Student: The target is ribosomal-protein-alanine N-acetyltransferase from Parendozoicomonas haliclonae.

Target sequence: MHLDNLPGDYNSPEDIQEKIKTNEFIDNEKHVAVVACSQDRVIGFLLGNIWERKSWILQNRSIANIIDLAVEEEFQGNGIGKKLLTEFEQQVKSIGVEEIWVEIYAFNERAVAFYQSCGIKPLIHIGQKKL

Starting binder sequence: MDPDDVADAFQVAAYLGRENPEEEREFYSLMRGINSDEAFLAFLERLREVIEEKLEENPDDEKLRRALRLIRELERRARRRIRRARR

This is the structural model for those sequences.
Amino acid sequence: MHLDNLPGDYNSPEDIQEKIKTNEFIDNEKHVAVVACSQDRVIGFLLGNIWERKSWILQNRSIANIIDLAVEEEFQGNGIGKKLLTEFEQQVKSIGVEEIWVEIYAFNERAVAFYQSCGIKPLIHIGQKKL
Amino acid sequence: MDPDDVADAFQVAAYLGRENPEEEREFYSLMRGINSDEAFLAFLERLREVIEEKLEENPDDEKLRRALRLIRELERRARRRIRRARR
């Protein structure tokens, strides 16, 4: 979403702040938060963690897992979710992570479409049959 | 409100809620409602309560102790911001 008709003709609100934190002193499996604030209001966030995937054949790899990505309803459609994800990608890449994972319920078509638009492709299908 | 402090608190919440769906849902609900330093302080106080409960069961958990120290510092900073705003 583009904000062309605001005073000053900016592409996004000037008062939105985004912060990335990697907190190694809490645990060995780093927890990551990217937060979007408008003044004193949290309007969106991405929570993730970084963990190591063990492989019998391949070298161990660090994976950045997206735990949750939320944008407050009235701010949806303004590109905030994509910006949160882009900043998360840039930060985890800067510390050597090469893969991002997210678990998406198949019925959540909006989330599937959003993540695909950000370049995240299906990796595995988990099937369910209720008895 | 200081976005760095918010991000620090959110990292702790993600850590705490990783194995307890009820706590995860509660934290996410509180996080969506943060619209002032007062709301942020209330969130921090709830995180501290949860950490203290877990430490009663596992007093030697170093990760929880570090999280507690961080949350207490964030509480102190939030209280200072609230006092300055009321001047």

Tutor: All structures and binding outcomes here are computed predictions, not measurements.

Student: Is the design with D37E and R66E predicted to be a stronger binder than the start?

Tutor: Yes, stronger. The binder's Arg66, in helix 4, lies against the target's Phe25 and hydrogen-bonds to its backbone, whereas Glu66 has no lasting contact. In helix 3, Glu37 keeps a negative charge near the target's Asp40, just as Asp37 does. These contacts don't explain the gain, and neither mutation can be credited alone. Both carry forward.

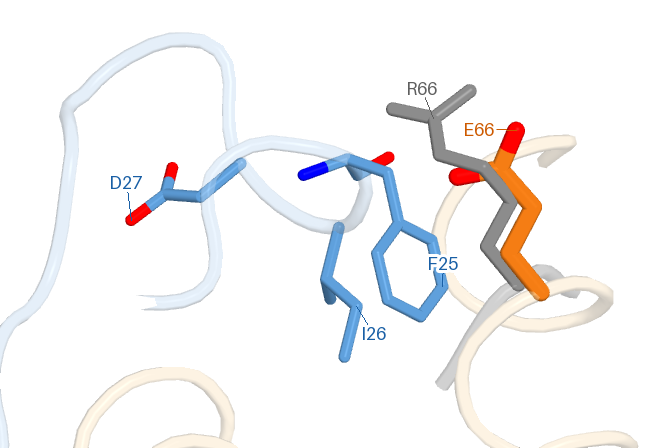
R66E near the target's Phe25, Ile26 and Asp27, with the old side chain gray, the new one orange and target residues blue. Here and below, any dashes link polar atoms that lie close in one sampled model; the description keeps to bonds found in a majority of the models.

Student: Does M1N reduce the predicted affinity of that new design?

Tutor: Yes, it reduces it. The binder's Met1 touches the target's Cys37, Asp40 and Arg41. Asn1 keeps the backbone hydrogen bond to Asp40 and adds further hydrogen bonding there, but loses Cys37 and Arg41. Methionine's long, nonpolar side chain seems worth more than the polar gain, and it stays.

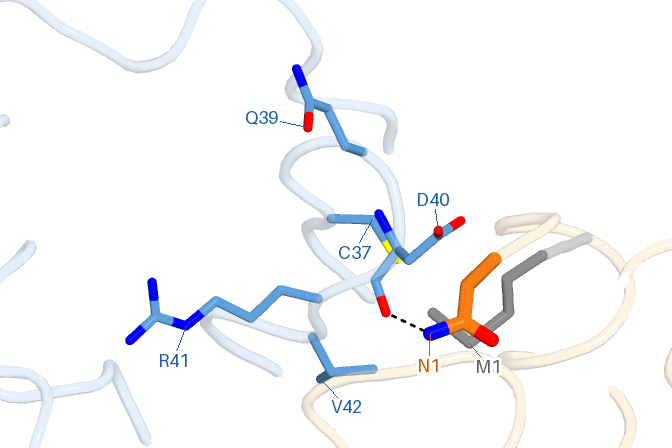
M1N beside the target's Cys37, Asp40 and Arg41.

Student: How does I34D rate as a change to binding?

Tutor: Very harmful, by the prediction. The binder's Ile34 sits in a loop, resting on the target's Val42 and pairing with it through a backbone hydrogen bond. With Asp34, the binder has no reliable placement. A charge against that nonpolar side chain probably costs too much, since it must shed water without gaining a partner.

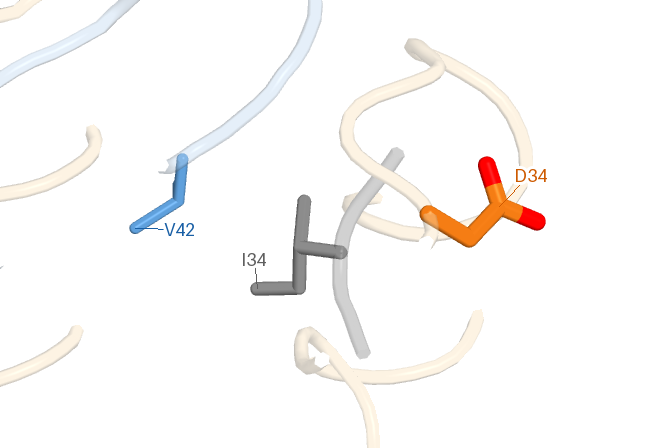
I34D by the target's Val42, with the variant laid onto the earlier design's pose.

Student: Is the D4F design expected to bind more tightly than the best design so far?

Tutor: No, predicted binding is weaker. Asp4, in the binder's helix 1, only grazes the target's Lys19. Phe4 lies against the target's Gln17, while the binder's Ala7 loses the target's Val35. The ring may gain its peripheral contact by unsettling the helix.

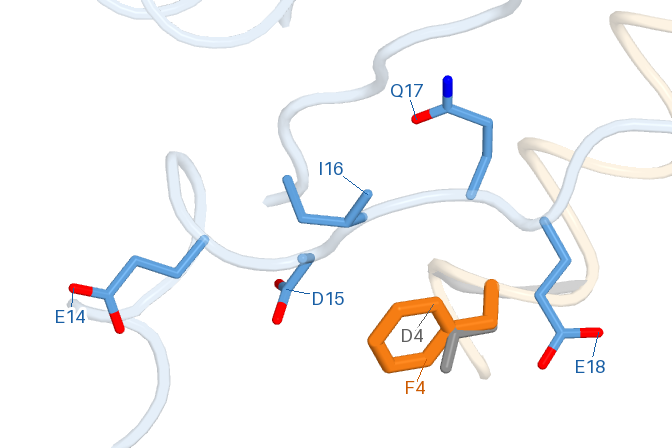
D4F near the target's Ile16, Gln17 and Glu18, with the old binder laid onto the new pose.

Student: Does D4E make a stronger binder in the predictions?

Tutor: No, it binds about as well. Glu4 gives up the faint touch on the target's Lys19, and the binder's Asp8 loses its salt bridge to the target's Lys21. Neither seems to matter much, perhaps because water screens exposed charges. Asp4 stays.

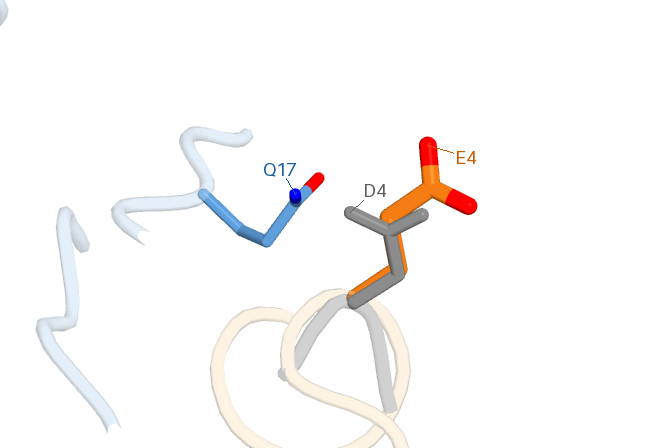
D4E near the target's Gln17, with the old binder laid onto the new pose.

Student: Do I34Y and E66M together lower the modelled affinity?

Tutor: Yes, sharply. Beforehand, the binder's Ile34 holds the target's Val42 and Glu66 has no stable partner. Afterward, the complex is too uncertain to read. A bulky tyrosine fitting poorly at Val42 is the likelier cause, given the sensitivity to I34D, but this design doesn't separate the mutations.

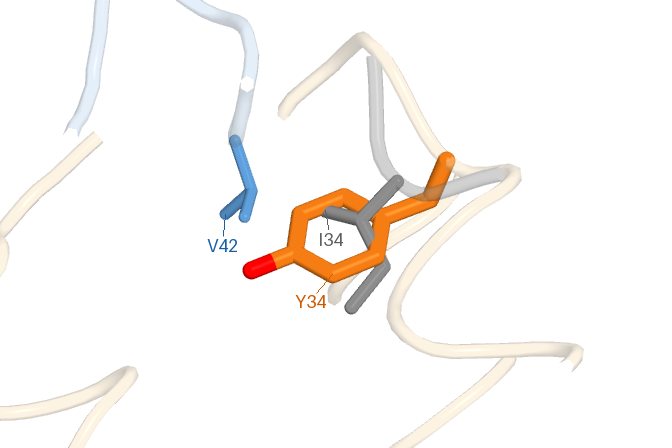
I34Y beside the target's Val42.

Student: How would you rate Q11F with A14P?

Tutor: Harmful to predicted binding, most likely. Gln11 and Ala14, in the binder's helix 1, both meet the target's His31. Phe11 keeps that contact and reaches the target's Lys21 and Val32, but Pro14 loses its hold, and the binder's Met1 and Ala7 lose the target's Cys37 and Val35, respectively. Proline lacks the backbone NH that a helix needs and may distort this one, though Phe11 could share the blame.

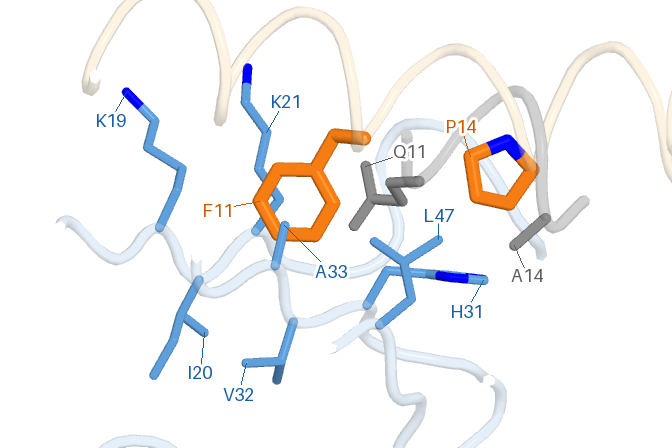
Q11F and A14P with the target's Lys21, His31, Val32 and Leu47.

Student: With Y28W and M31I, is modelled binding tighter than in the best design so far?

Tutor: No, it is far weaker. In the binder's helix 2, Tyr28 rests on the target's Leu47 and Asp68, and Met31 on the target's Phe45 and Leu47. The variant finds no dependable binding position. A larger ring and a branched, less flexible side chain may fit this surface badly, but either mutation could be responsible.

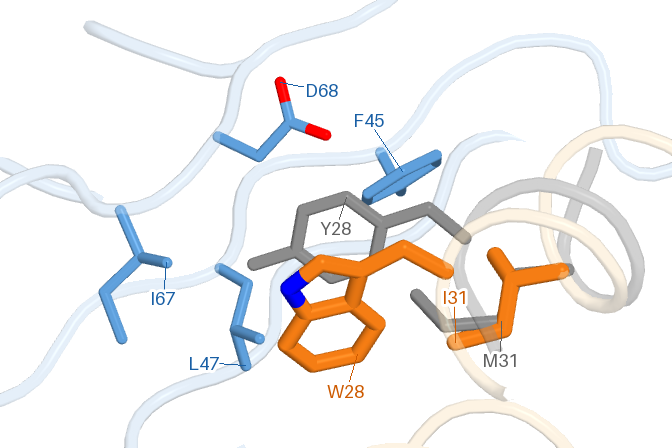
Y28W and M31I facing the target's Phe45, Leu47, Ile67 and Asp68.

Student: Is the Y28R design a stronger predicted binder?

Tutor: Yes, stronger. Like the tyrosine, the binder's Arg28 touches the target's Leu47 and Asp68, but it also reaches Phe45 and forms a salt bridge with Asp68. Arginine appears to suit this boundary, laying its hydrocarbon stem on the nonpolar patch and its positive tip by the acid. Y28R carries forward.

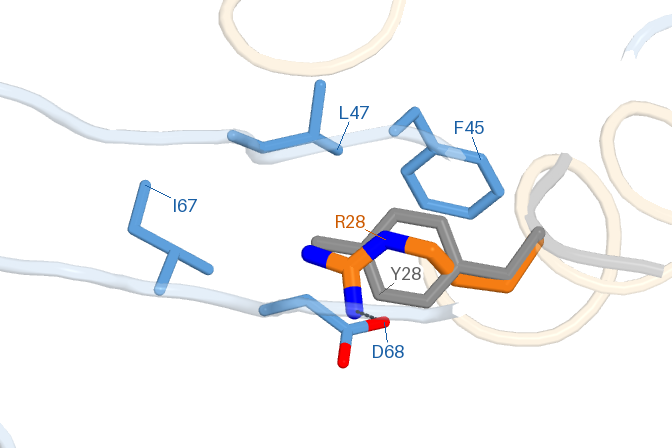
Y28R facing the target's Phe45, Leu47, Ile67 and Asp68.

Student: Does adding A67Q reduce the computed affinity?

Tutor: No, it raises it. Ala67, in the binder's helix 4, just brushes the target's Ile26, and Gln67 has no persistent contact. Elsewhere, the target's Glu29 gains packing from the binder's Tyr15 and a hydrogen bond to its backbone from the binder's Lys63. The benefit may be indirect, through a shift in how the binder sits. A67Q is kept.

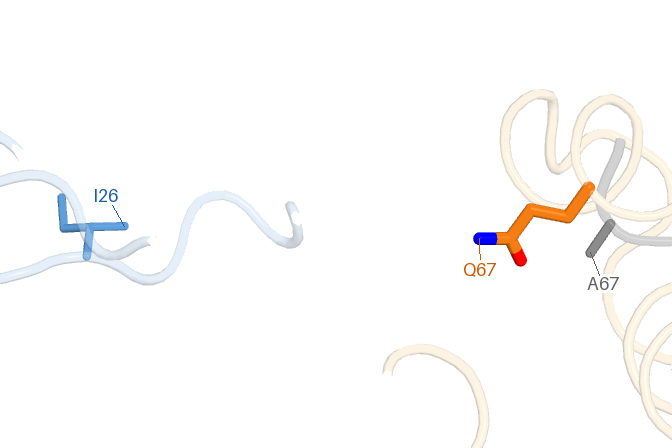
A67Q near the target's Ile26.

Student: What rating does M31N get?

Tutor: Harmful, most likely, as predicted binding drops. The binder's Met31 spans the target's Phe45 and Leu47, while Asn31 reaches only Phe45. Other contacts rearrange: the binder's Gln11 gains the target's Ala33, but its Phe10 loses the target's Val42. Asparagine is probably too short and polar for this patch.

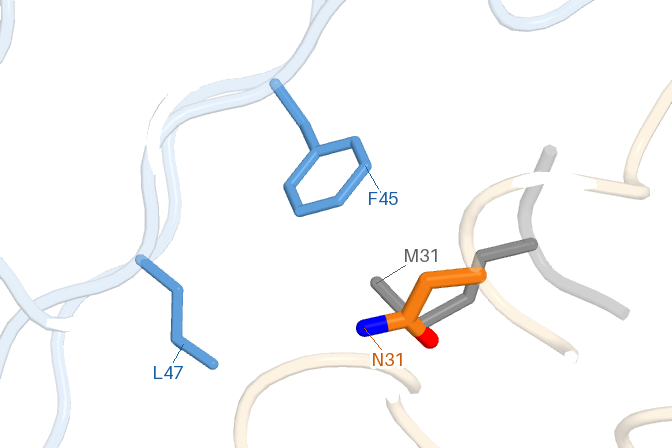
M31N beside the target's Phe45 and Leu47.

Student: Is the K63H design predicted to bind more tightly than the best design so far?

Tutor: No, binding is essentially unchanged in the prediction. Lys63, in the binder's helix 4, hydrogen-bonds to the backbone of the target's Glu29, which His63 hardly reaches. That bond therefore looks dispensable, and is unlikely to explain the A67Q gain alone. Lys63 stays.

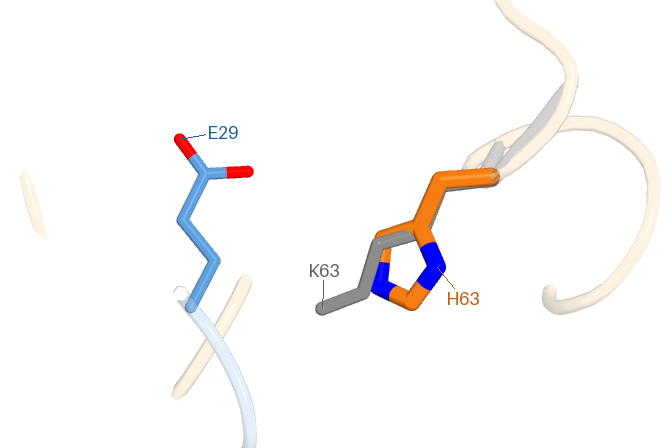
K63H near the target's Glu29, with the old binder laid onto the new pose.

Student: Should we expect a stronger binder from A14W?

Tutor: No, a weaker one is predicted. The binder's Ala14 touches only the target's His31. Trp14 adds the target's Leu47 and Ile67 and a hydrogen bond to the Gly48 backbone. However, the binder's Tyr15 and Lys63 lose the target's Glu29, and its Arg28 loses the target's Phe45. The large ring may wedge neighboring parts of the interface apart.

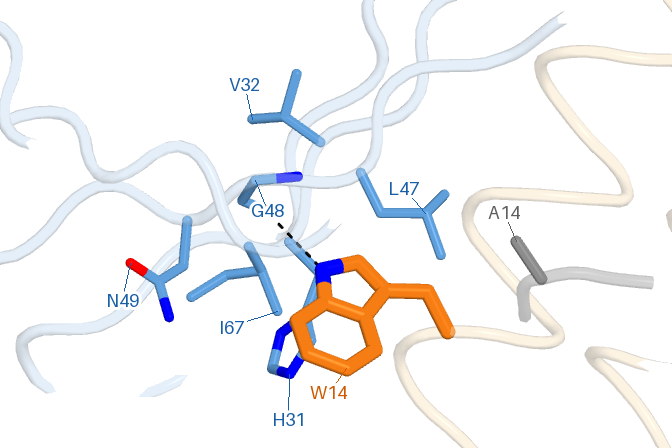
A14W among the target's His31, Leu47, Gly48 and Ile67.

Student: Does A14F reduce the predicted affinity?

Tutor: Yes, it does. The binder's Phe14 likewise extends beyond the target's His31 to Leu47, Gly48 and Ile67, and the same Glu29 and Phe45 contacts disappear. Both rings seem to displace more useful interactions than they create, so Ala14 stays.

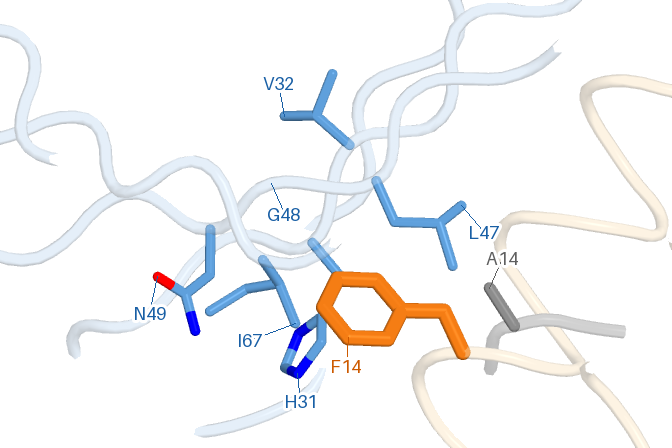
A14F among the target's His31, Leu47, Gly48 and Ile67.

Student: How do you rate F10E?

Tutor: Severely harmful to modelled binding. Phe10, in the binder's helix 1, nestles among the target's Val35, Val42 and Phe45. With Glu10, no trustworthy arrangement emerges. Losing the ring and putting a charge in this hydrophobic cluster probably undermines the core of the interface.

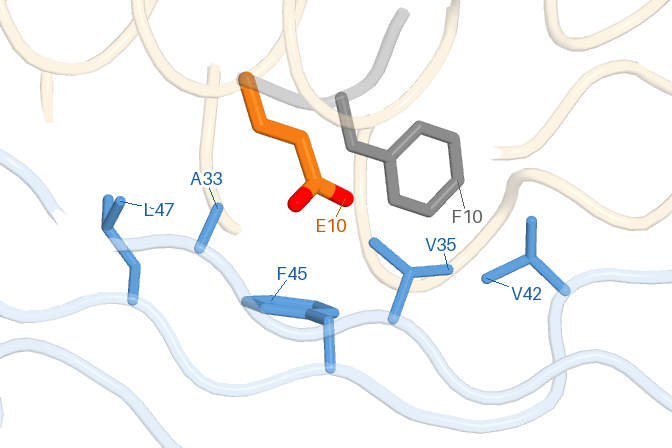
F10E with the target's Val35, Val42 and Phe45.

Student: Does Y15H give tighter computed binding than the best design so far?

Tutor: No, it is about the same. In the binder's helix 1, Tyr15 and His15 both lie against the target's Glu29 and His31. The smaller ring apparently does the same job, and Tyr15 stays.

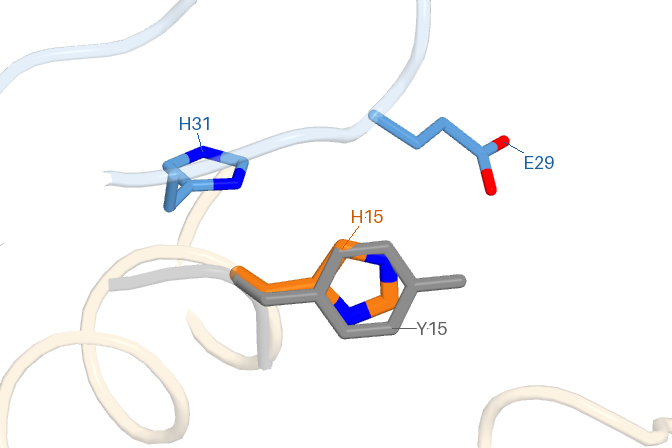
Y15H beside the target's Glu29 and His31.

Student: Which design is best overall?

Tutor: The one carrying Y28R, D37E, R66E and A67Q. It is predicted to bind far better than the start, with a confidently modelled interface.

Final sequence: MDPDDVADAFQVAAYLGRENPEEEREFRSLMRGINSEEAFLAFLERLREVIEEKLEENPDDEKLREQLRLIRELERRARRRIRRARR

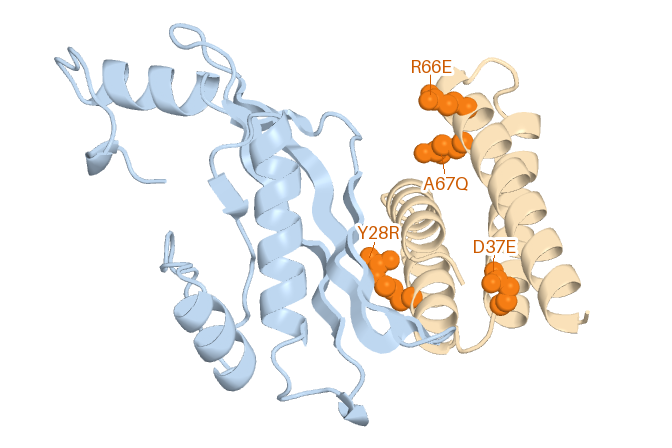
The whole final complex, with the target pale blue, the binder pale orange and side chains that differ from the start as orange spheres.

Student: What does this target want from a binder?

Tutor: The predictions favor nonpolar cover over the target's strand residues Val35, Val42, Phe45 and Leu47. The binder supplies it mainly through aromatic Phe10, flexible Met31 and aliphatic Ile34, with Met1 reaching the target's Cys37. Backbone hydrogen bonds tie the binder's Ile34 and Ser36 to the target's Val42 and Asp40. At binder position 28, a long, positive side chain is favored, joining the nonpolar patch to the target's Asp68.

Opposite the target's His31, the predictions favor a small alanine at binder position 14 and accept tyrosine or histidine at 15. They also favor the binder's Gln67 and its Glu37 and Glu66 pair, for reasons the direct contacts leave unclear.

On the binder, they disfavor acids at 10 and 34, asparagine at 1 and 31, and large rings at 4 and 14. The pairs I34Y with E66M, Q11F with A14P, and Y28W with M31I also fare poorly. Added contacts seem to help most when the existing interface stays in place.